Engineer: The target is a bacterial DUF4325 domain-containing protein: MKIVIKDTFSKDYITREAGEKLRNMIIQSNEVLTIDFSNTKIASTSFFDEAFAKLSDEKIQKKWKDFICIININELDKKLLIQITKNRNVDLF

The starting binder is a nanobody: EVQLQASGGGLVQAGGSLRLSCAASRSLSSIKFMGWYRQAPGKQRELVASIFSSGKTFYPDSVKGRFAISRDNAENTVYLQMNSLKPEDTAVYYCNTITRSVREFWGQGTQVTVSS

In silico complex, binder last:
């Protein structure tokens, strides 16, 4: 399944609400997810924390890097995402 | 850049088998994900097999138990073994990769036709 961030969230893709919605889509999926950051500039600790770092709070027994494929994320946002998720032991890469 | 060369398609009778190959232009160690997708006329492209660098595999229920993905790191090639083929498996099959640098690349399709 592919989730295109800009198509799914339009202009609201940097909010905590968008992050929570994305996290719920991840948790509810029974298939490999490709998450496409094309044409986005997130630069938001709030969004990445809600969407991905908080996966550490879920009781689901999953290795997220074997389930989530992130594509087309710019280098600055990738670094930010890695930093935010590292502190919670969430590995997406 | 990663170039993917898909091959092994053809015509096969129902109940038969085929093995598809997807050769990558660089080491599989630089690759996070390899996938096989298919698209029948008038239908959306669907994932039918995938393998992560960890060795973890995924199959949708429509092919589970009939399809098997594997890789050969020495040949930089990923295979799709398709057994017990059905007419509904008729499609163009595409291989796909996502690199560790989070880029997506696609191969050209190879036609699989299953006759009844």
């Amino acid at each position: 399944m592919k989730i295109v961030i800009k198509d799914t969230f339009s202009k609201d893709y940097i909010t905590r609400e968008a992050g929570e919605k994305l996290r719920n889509m991840i948790i509810q999926s029974n298939e490999v997810l490709t998450i496409d950051f094309s044409n986005t500039k997130i630069a938001s600790t709030s969004f990445f924390d809600e969407a991905f770092a908080k996966l550490s709070d879920e009781k689901i027994q999953k290795k997220w890097k074997d389930f989530i494929c992130i594509i087309n994320i710019n280098e600055l946002d990738k670094k930010l995402l890695i930093q935010i998720t590292k502190n919670r032991n969430v590995d997406l890469f | 850049e990663v170039q993917l060369q898909a091959s092994g398609g053809g015509l096969v009778q129902a109940g038969g088998s085929l093995r598809l190959s997807c050769a990558a232009s660089r080491s599989l160690s630089s690759i996070k994900f390899m996938g096989w997708y298919r698209q029948a006329p008038g239908k959306q492209r669907e994932l039918v097999a995938s393998i992560f660098s960890s060795g973890k595999t995924f199959y949708p229920d429509s092919v589970k138990g009939r399809f098997a993905i594997s890789r050969d790191n020495a040949e930089n090639t990923v295979y799709l073994q398709m057994n017990s083929l059905k007419p509904e498996d008729t499609a163009v099959y595409y291989c796909n990769t996502i690199t560790r640098s989070v880029r997506e690349f696609w191969g050209q399709g190879t036609q699989v036709t299953v006759s009844s």

How does it sit?

Analyst: Every structure and binding effect here is computed rather than measured. Numbering is sequential along each chain, not by antibody convention.

The nanobody covers the target's Ile68 to Ile71 strand and nearby loops. In CDR1, Lys32 hydrogen-bonds to the backbone of target Ile68 and Leu92, and Phe33 rests on target Cys69. CDR2 lies across the loops carrying target Val32 and Asp66. CDR3 runs past target Ile71, with the binder's Glu104 forming a salt bridge to target Lys2.

Engineer: Is binding impaired by K56G, in CDR2?

Analyst: Yes, it is predicted to be severely impaired. Lys56 lies against target Asp66, which glycine hardly reaches. Losing that side chain, and perhaps loosening the loop, may explain the cost. The starting sequence remains the working design.

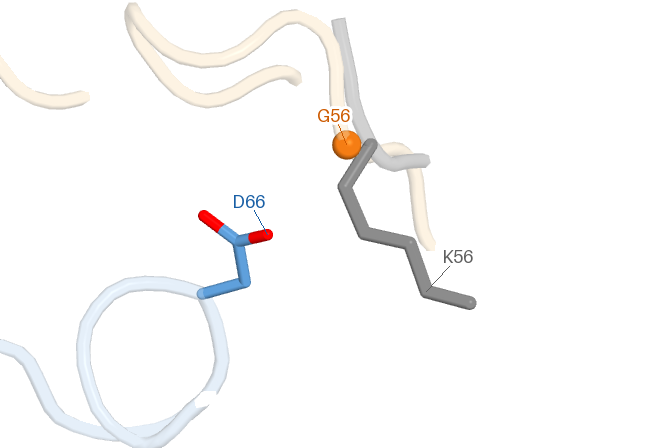
K56G beside target Asp66, with the old side chain in gray, the new residue in orange and the target in blue. Throughout, dashed lines are the polar contacts of just the one model drawn; the discussion ignores those that don't recur across predictions.

Engineer: Suppose F52L were present. Would the nanobody become a poorer binder?

Analyst: Yes, a much poorer one in the predictions. Phe52, in CDR2, contacts target Val32, Lys65, Asp66, Phe67 and Cys69. With leucine, no reliable binding arrangement emerges. A smaller, branched side chain probably cannot cover this patch as a flat ring does.

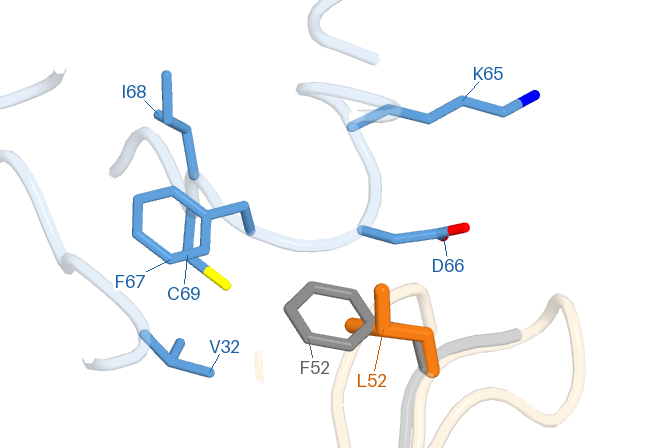
F52L laid onto the earlier pose, among target Val32 and Lys65 to Cys69.

Engineer: Suppose V102A were introduced into CDR3. What would happen to binding?

Analyst: It is predicted to improve. Alanine gives up valine's contacts with target Ile70, Ile73 and Phe93 but keeps the main-chain hydrogen bond with target Asn72. Binder Lys32 also gains a bond to the backbone of target Lys65, so the smaller residue may let the nanobody settle better. V102A joins the working design.

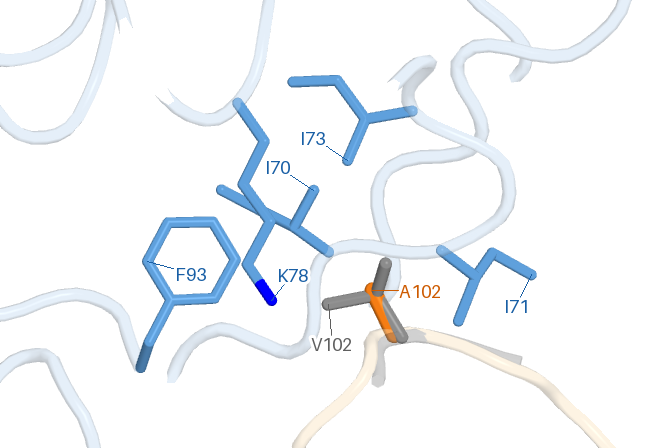
V102A with target Ile70, Ile71, Ile73, Lys78 and Phe93.

Engineer: Does F33Y/F52W/S101T compromise recognition of the target?

Analyst: Yes, predicted recognition suffers greatly. Tyr33 still rests on target Cys69, and Thr101 in CDR3, like serine, only grazes target Lys78. Trp52 trades target Lys65 for Ile68, while binder Lys32 loses its bond to Lys65. The larger ring may disturb the fit, but this trial cannot separate the mutations.

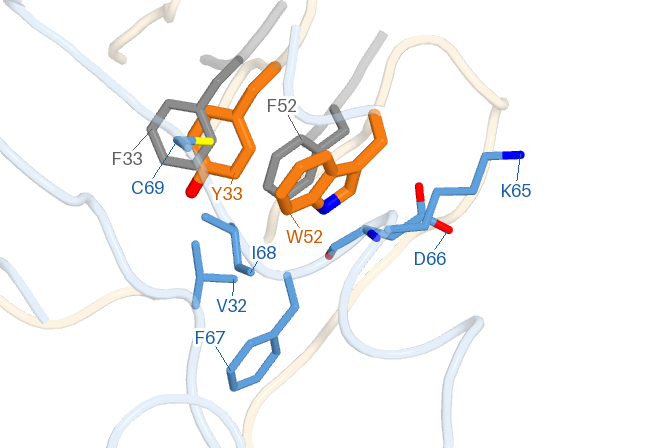
F52W and F33Y with target Val32 and Lys65 to Cys69.

Engineer: Can the F58Y variant out-bind the working design?

Analyst: Yes, it is predicted to. Phe58, in CDR2, touches target Glu31 and Val32. Tyrosine contacts target Val32, Asp66 and Phe67 and hydrogen-bonds to the Asp66 backbone. Adding a hydroxyl while keeping the ring plausibly suits this partly polar surface. F58Y is carried forward.

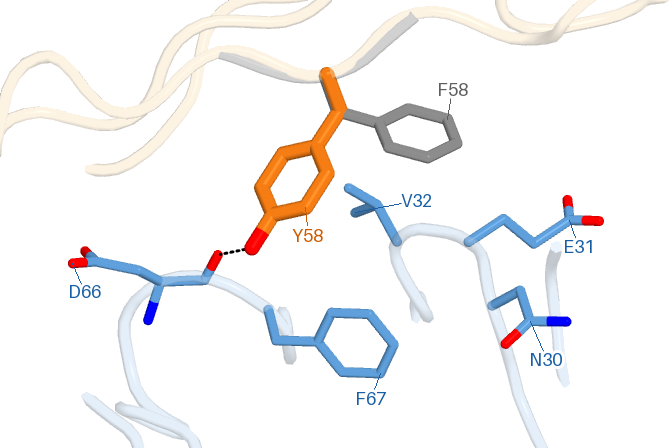
F58Y with target Asn30, Glu31, Val32, Asp66 and Phe67.

Engineer: In terms of binding, is M34H/K56T/R100K an improvement or a regression?

Analyst: A predicted improvement. Thr56 keeps lysine's contact with target Asp66 and adds a hydrogen bond to it. Position 34, in CDR1, makes no consistent target contact either way, and position 100, in CDR3, keeps its backbone bond to target Lys78. Binder Ala102 now touches target Ile71, while binder Tyr58 leaves target Phe67 and rests on Glu31 and Val32. The threonine hydroxyl is a plausible contributor, though its effect is not isolated. All three mutations enter the working design.

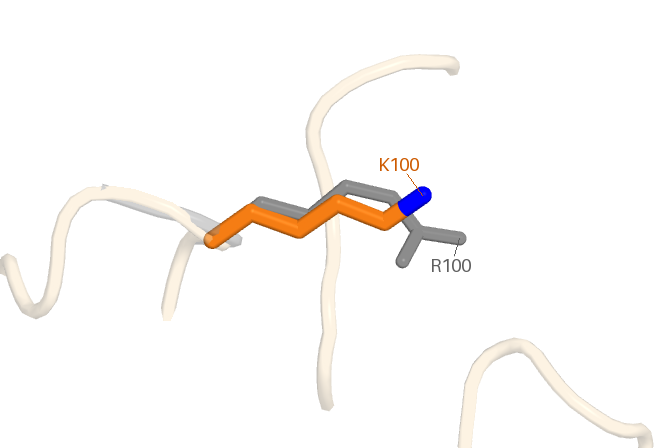
R100K, with no target residue near enough to be drawn.

Engineer: Is binding impaired by F52I/Y58R/K100R?

Analyst: Yes, heavily, by prediction. The variant cannot be placed on the target with confidence. Arg100 restores the starting residue, so suspicion falls more on removing the Phe52 and Tyr58 rings, which both lie against target Val32.

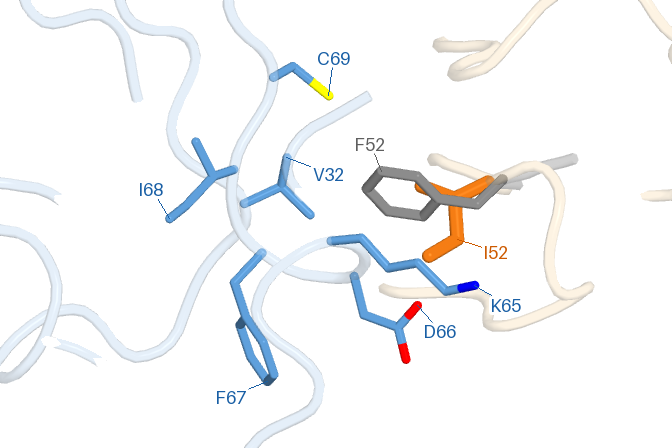
F52I with target Val32 and Lys65 to Cys69.

Engineer: Suppose K32F were present. Would this be a poorer binder?

Analyst: Yes, it is expected to be far poorer. In the working design, Lys32 hydrogen-bonds to the backbone of target Lys65, Ile68 and Leu92 and leans on Cys69. The variant has no dependable pose. Lysine's amine can donate hydrogen bonds to backbone carbonyls and a phenyl ring cannot, which is the likely reason.

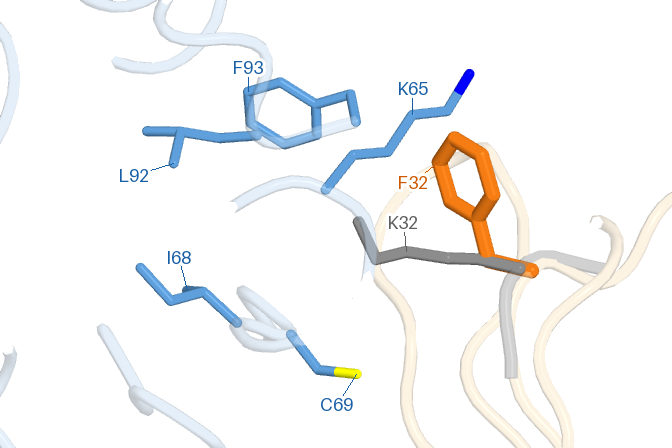
K32F laid onto the earlier pose, with target Lys65, Ile68, Cys69, Leu92 and Phe93.

Engineer: What would happen to binding if K32W/T56N/E104Y were introduced?

Analyst: It is predicted to weaken sharply, leaving the pose uncertain. The mutations remove the Lys32 amine, replace the threonine bonded to target Asp66, and take away the charge paired with target Lys2. Given K32F, the change at binder position 32 might suffice, but the others could contribute.

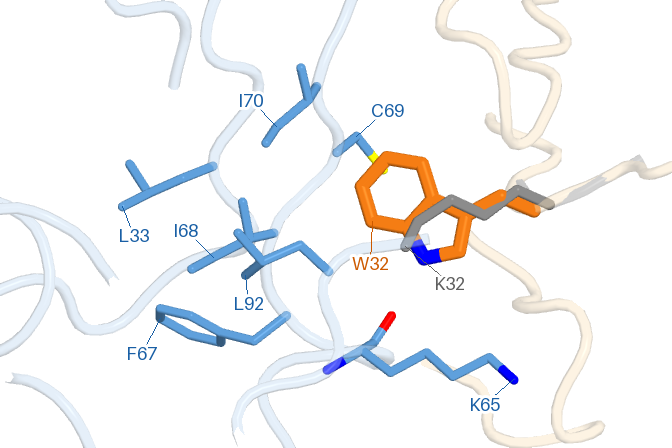
K32W laid onto the earlier pose, with target residues including Lys65, Ile68, Cys69 and Leu92.

Engineer: Does F52I alone compromise recognition?

Analyst: Yes, modelled recognition is badly compromised. Phenylalanine spans target Val32, Asp66, Phe67 and Cys69, whereas the isoleucine variant finds no convincing placement. As with leucine, being hydrophobic seems insufficient without the ring's shape.

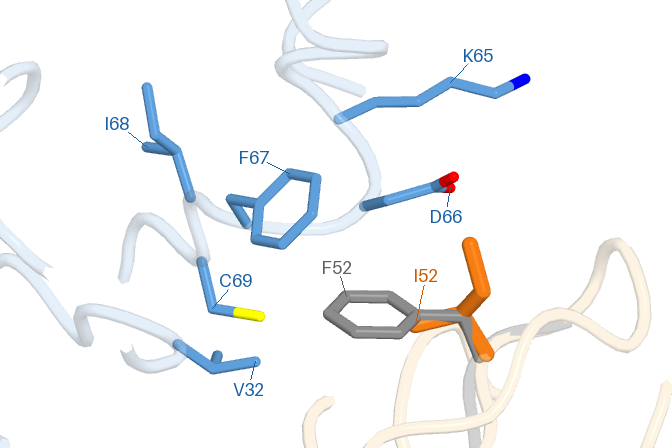
F52I among target Val32 and Lys65 to Cys69.

Engineer: Can F52L, made in the present background, out-bind the working design?

Analyst: No, it is predicted to fall far short. The ring between target Val32 and Cys69 is gone, and again the pose is unresolved. The mutations adopted since the earlier leucine trial apparently do not compensate.

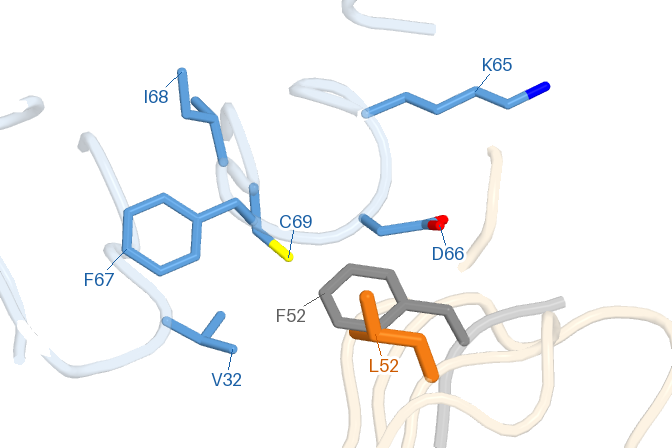
F52L with target Val32 and Lys65 to Cys69.

Engineer: Is K100D an improvement or a regression in binding?

Analyst: A predicted regression, though milder than those at position 52. Aspartate keeps the backbone hydrogen bond that Lys100 makes to target Lys78, so the contacts do not explain the loss. Reversing the charge might affect the loop or longer-range electrostatics. Lys100 stays.

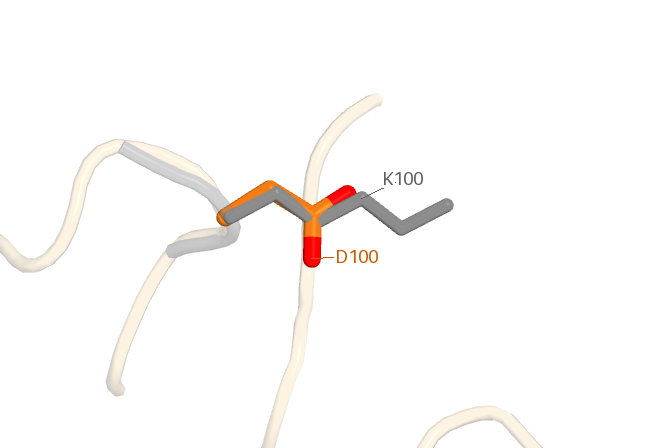
K100D, with no target residue close enough to be shown.

Engineer: Is binding impaired by F33Y/S54K/A102N?

Analyst: Yes, computed binding is greatly impaired, with no trustworthy pose. In the working design, Phe33 touches target Val32 and Cys69, Ser54 in CDR2 hydrogen-bonds to target Asp66, and Ala102 sits against target Ile71 while bonding to Asn72. Every replacement is larger, so crowding is possible, but no single mutation can be blamed.

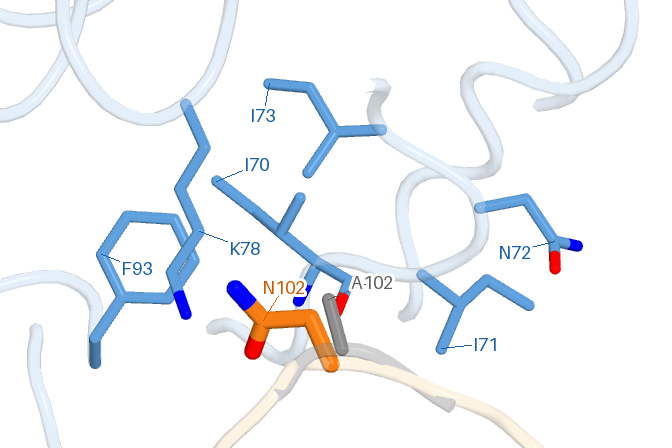
A102N laid onto the earlier pose, with target Ile70 to Ile73, Lys78 and Phe93.

Engineer: Suppose F33I/S54T/Y58V were present. Would the nanobody bind more poorly?

Analyst: Yes, far more poorly in the predictions, which settle on no clear arrangement. Smaller, branched residues replace the Phe33 and Tyr58 rings beside target Val32, and threonine adds a methyl group where Ser54 meets target Asp66. Lost aromatic coverage, crowding or both could be responsible.

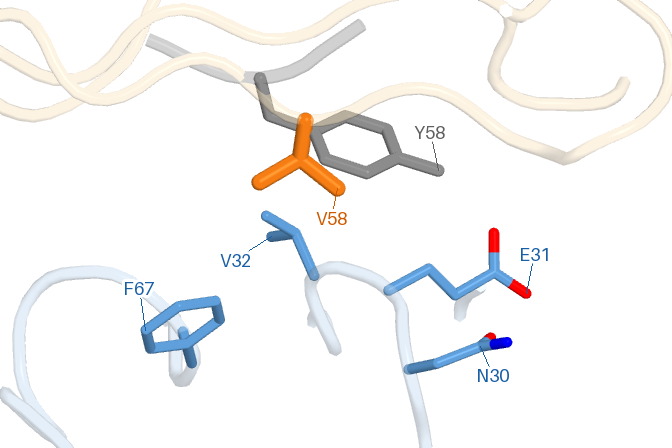
Y58V with target Asn30, Glu31, Val32 and Phe67.

Engineer: Suppose F52L/K100R/S101T were introduced. What would happen to binding?

Analyst: It is expected to weaken greatly, and the variant has no reliable placement. The CDR3 mutations near target Lys78 are conservative. F52L alone already causes a large predicted loss, so removing that ring is probably explanation enough.

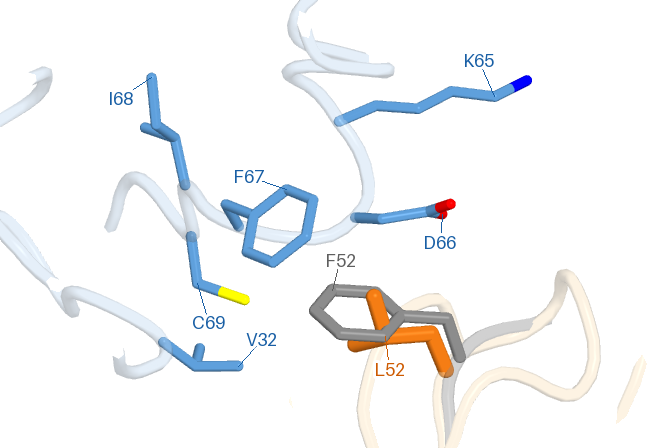
F52L beside target Val32 and Lys65 to Cys69.

Engineer: Does S54Y compromise recognition?

Analyst: Yes, predicted recognition drops steeply. Serine's hydrogen bond to target Asp66 disappears, and tyrosine lies against target Lys65 instead. Both residues have a hydroxyl, but tyrosine probably holds it too far out to serve the same partner.

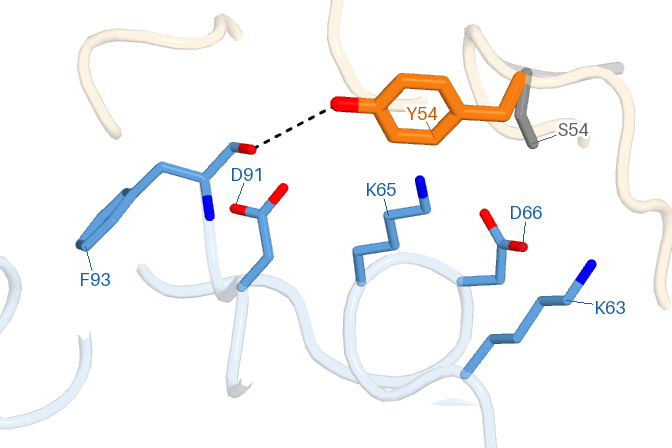
S54Y with target Lys63, Lys65, Asp66, Asp91 and Phe93.

Engineer: Can the Y58K/I98K/K100A variant out-bind the working design?

Analyst: No, its predicted binding falls far short, and it adopts a different pose. Lys58 leaves target Glu31 and Val32 for Asn30 and the Ser29 backbone, near the like charge of target Lys62. In CDR3, position 98 moves from target Cys69 and Ile71 to Val32, and Ala100 loses the bond to target Lys78, only brushing Cys69. A charge at the nonpolar position 98 contact may promote the shift, though that is not isolated.

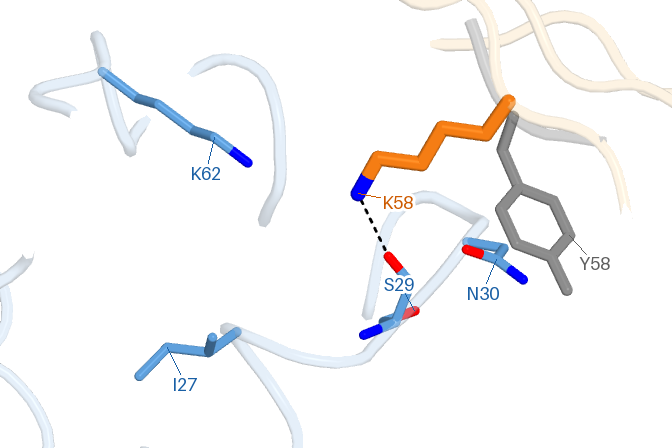
Y58K, with the old binder laid onto the new pose, near target Ile27, Ser29, Asn30 and Lys62.

Engineer: For binding, is I98L an improvement or a regression?

Analyst: A large predicted regression. Leucine still touches target Cys69 and Ile71, but other contacts vanish: binder Phe33 with target Val32, binder Phe52 with target Phe67, and binder Ala102 with target Ile71. Moving the side chain's branch point seems to change how the wider interface seats.

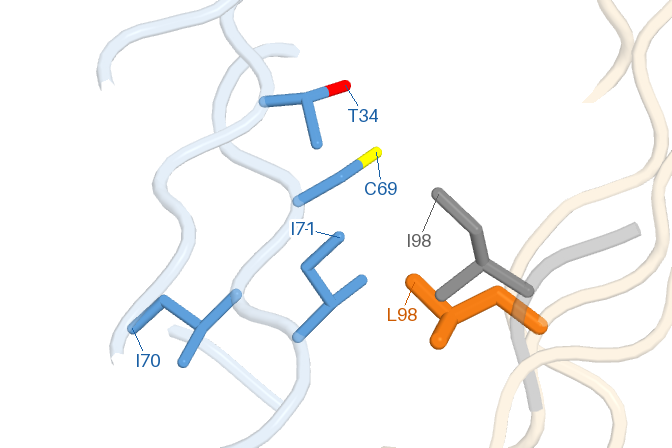
I98L with target Thr34, Cys69, Ile70 and Ile71.

Engineer: Which design comes out best overall?

Analyst: The one carrying M34H/K56T/F58Y/R100K/V102A. It is predicted to bind far better than the start, with a confidently modelled interface in which framework Leu47 also touches target Val32.

Its sequence is: EVQLQASGGGLVQAGGSLRLSCAASRSLSSIKFHGWYRQAPGKQRELVASIFSSGTTYYPDSVKGRFAISRDNAENTVYLQMNSLKPEDTAVYYCNTITKSAREFWGQGTQVTVSS

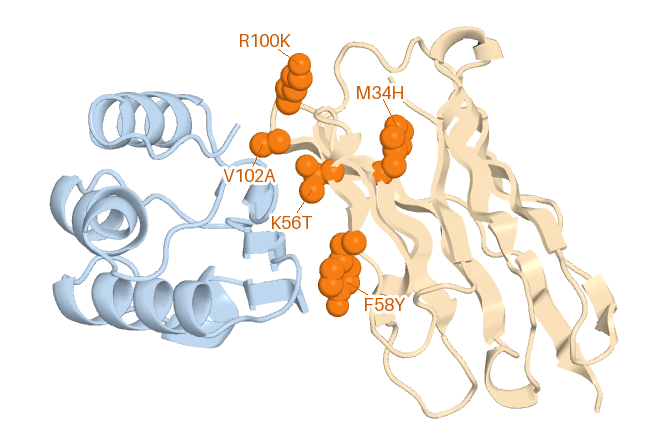
The final complex, with the target pale blue, the binder pale orange and side chains that differ from the start as orange spheres.

Engineer: What does this target want from a binder?

Analyst: The predictions favor lysine at binder position 32 to bond with the target backbone, phenylalanine at 52 to span the patch between target Val32 and Cys69, and isoleucine at 98 against target Cys69 and Ile71. They also favor tyrosine at 58 and a small alanine at 102, whose main chain pairs with target Asn72.

Near target Asp66, short hydroxyl side chains appear suitable: serine at 54 and, less certainly, threonine at 56. The best design also keeps Phe33 and the Glu104 salt bridge, though neither is tested alone.

The predictions argue against an aromatic residue at 32, leucine or isoleucine at 52, bulk at 54, glycine at 56 and aspartate at 100. Even leucine at 98 is disfavored, which suggests that this surface selects for side-chain shape as well as hydrophobicity.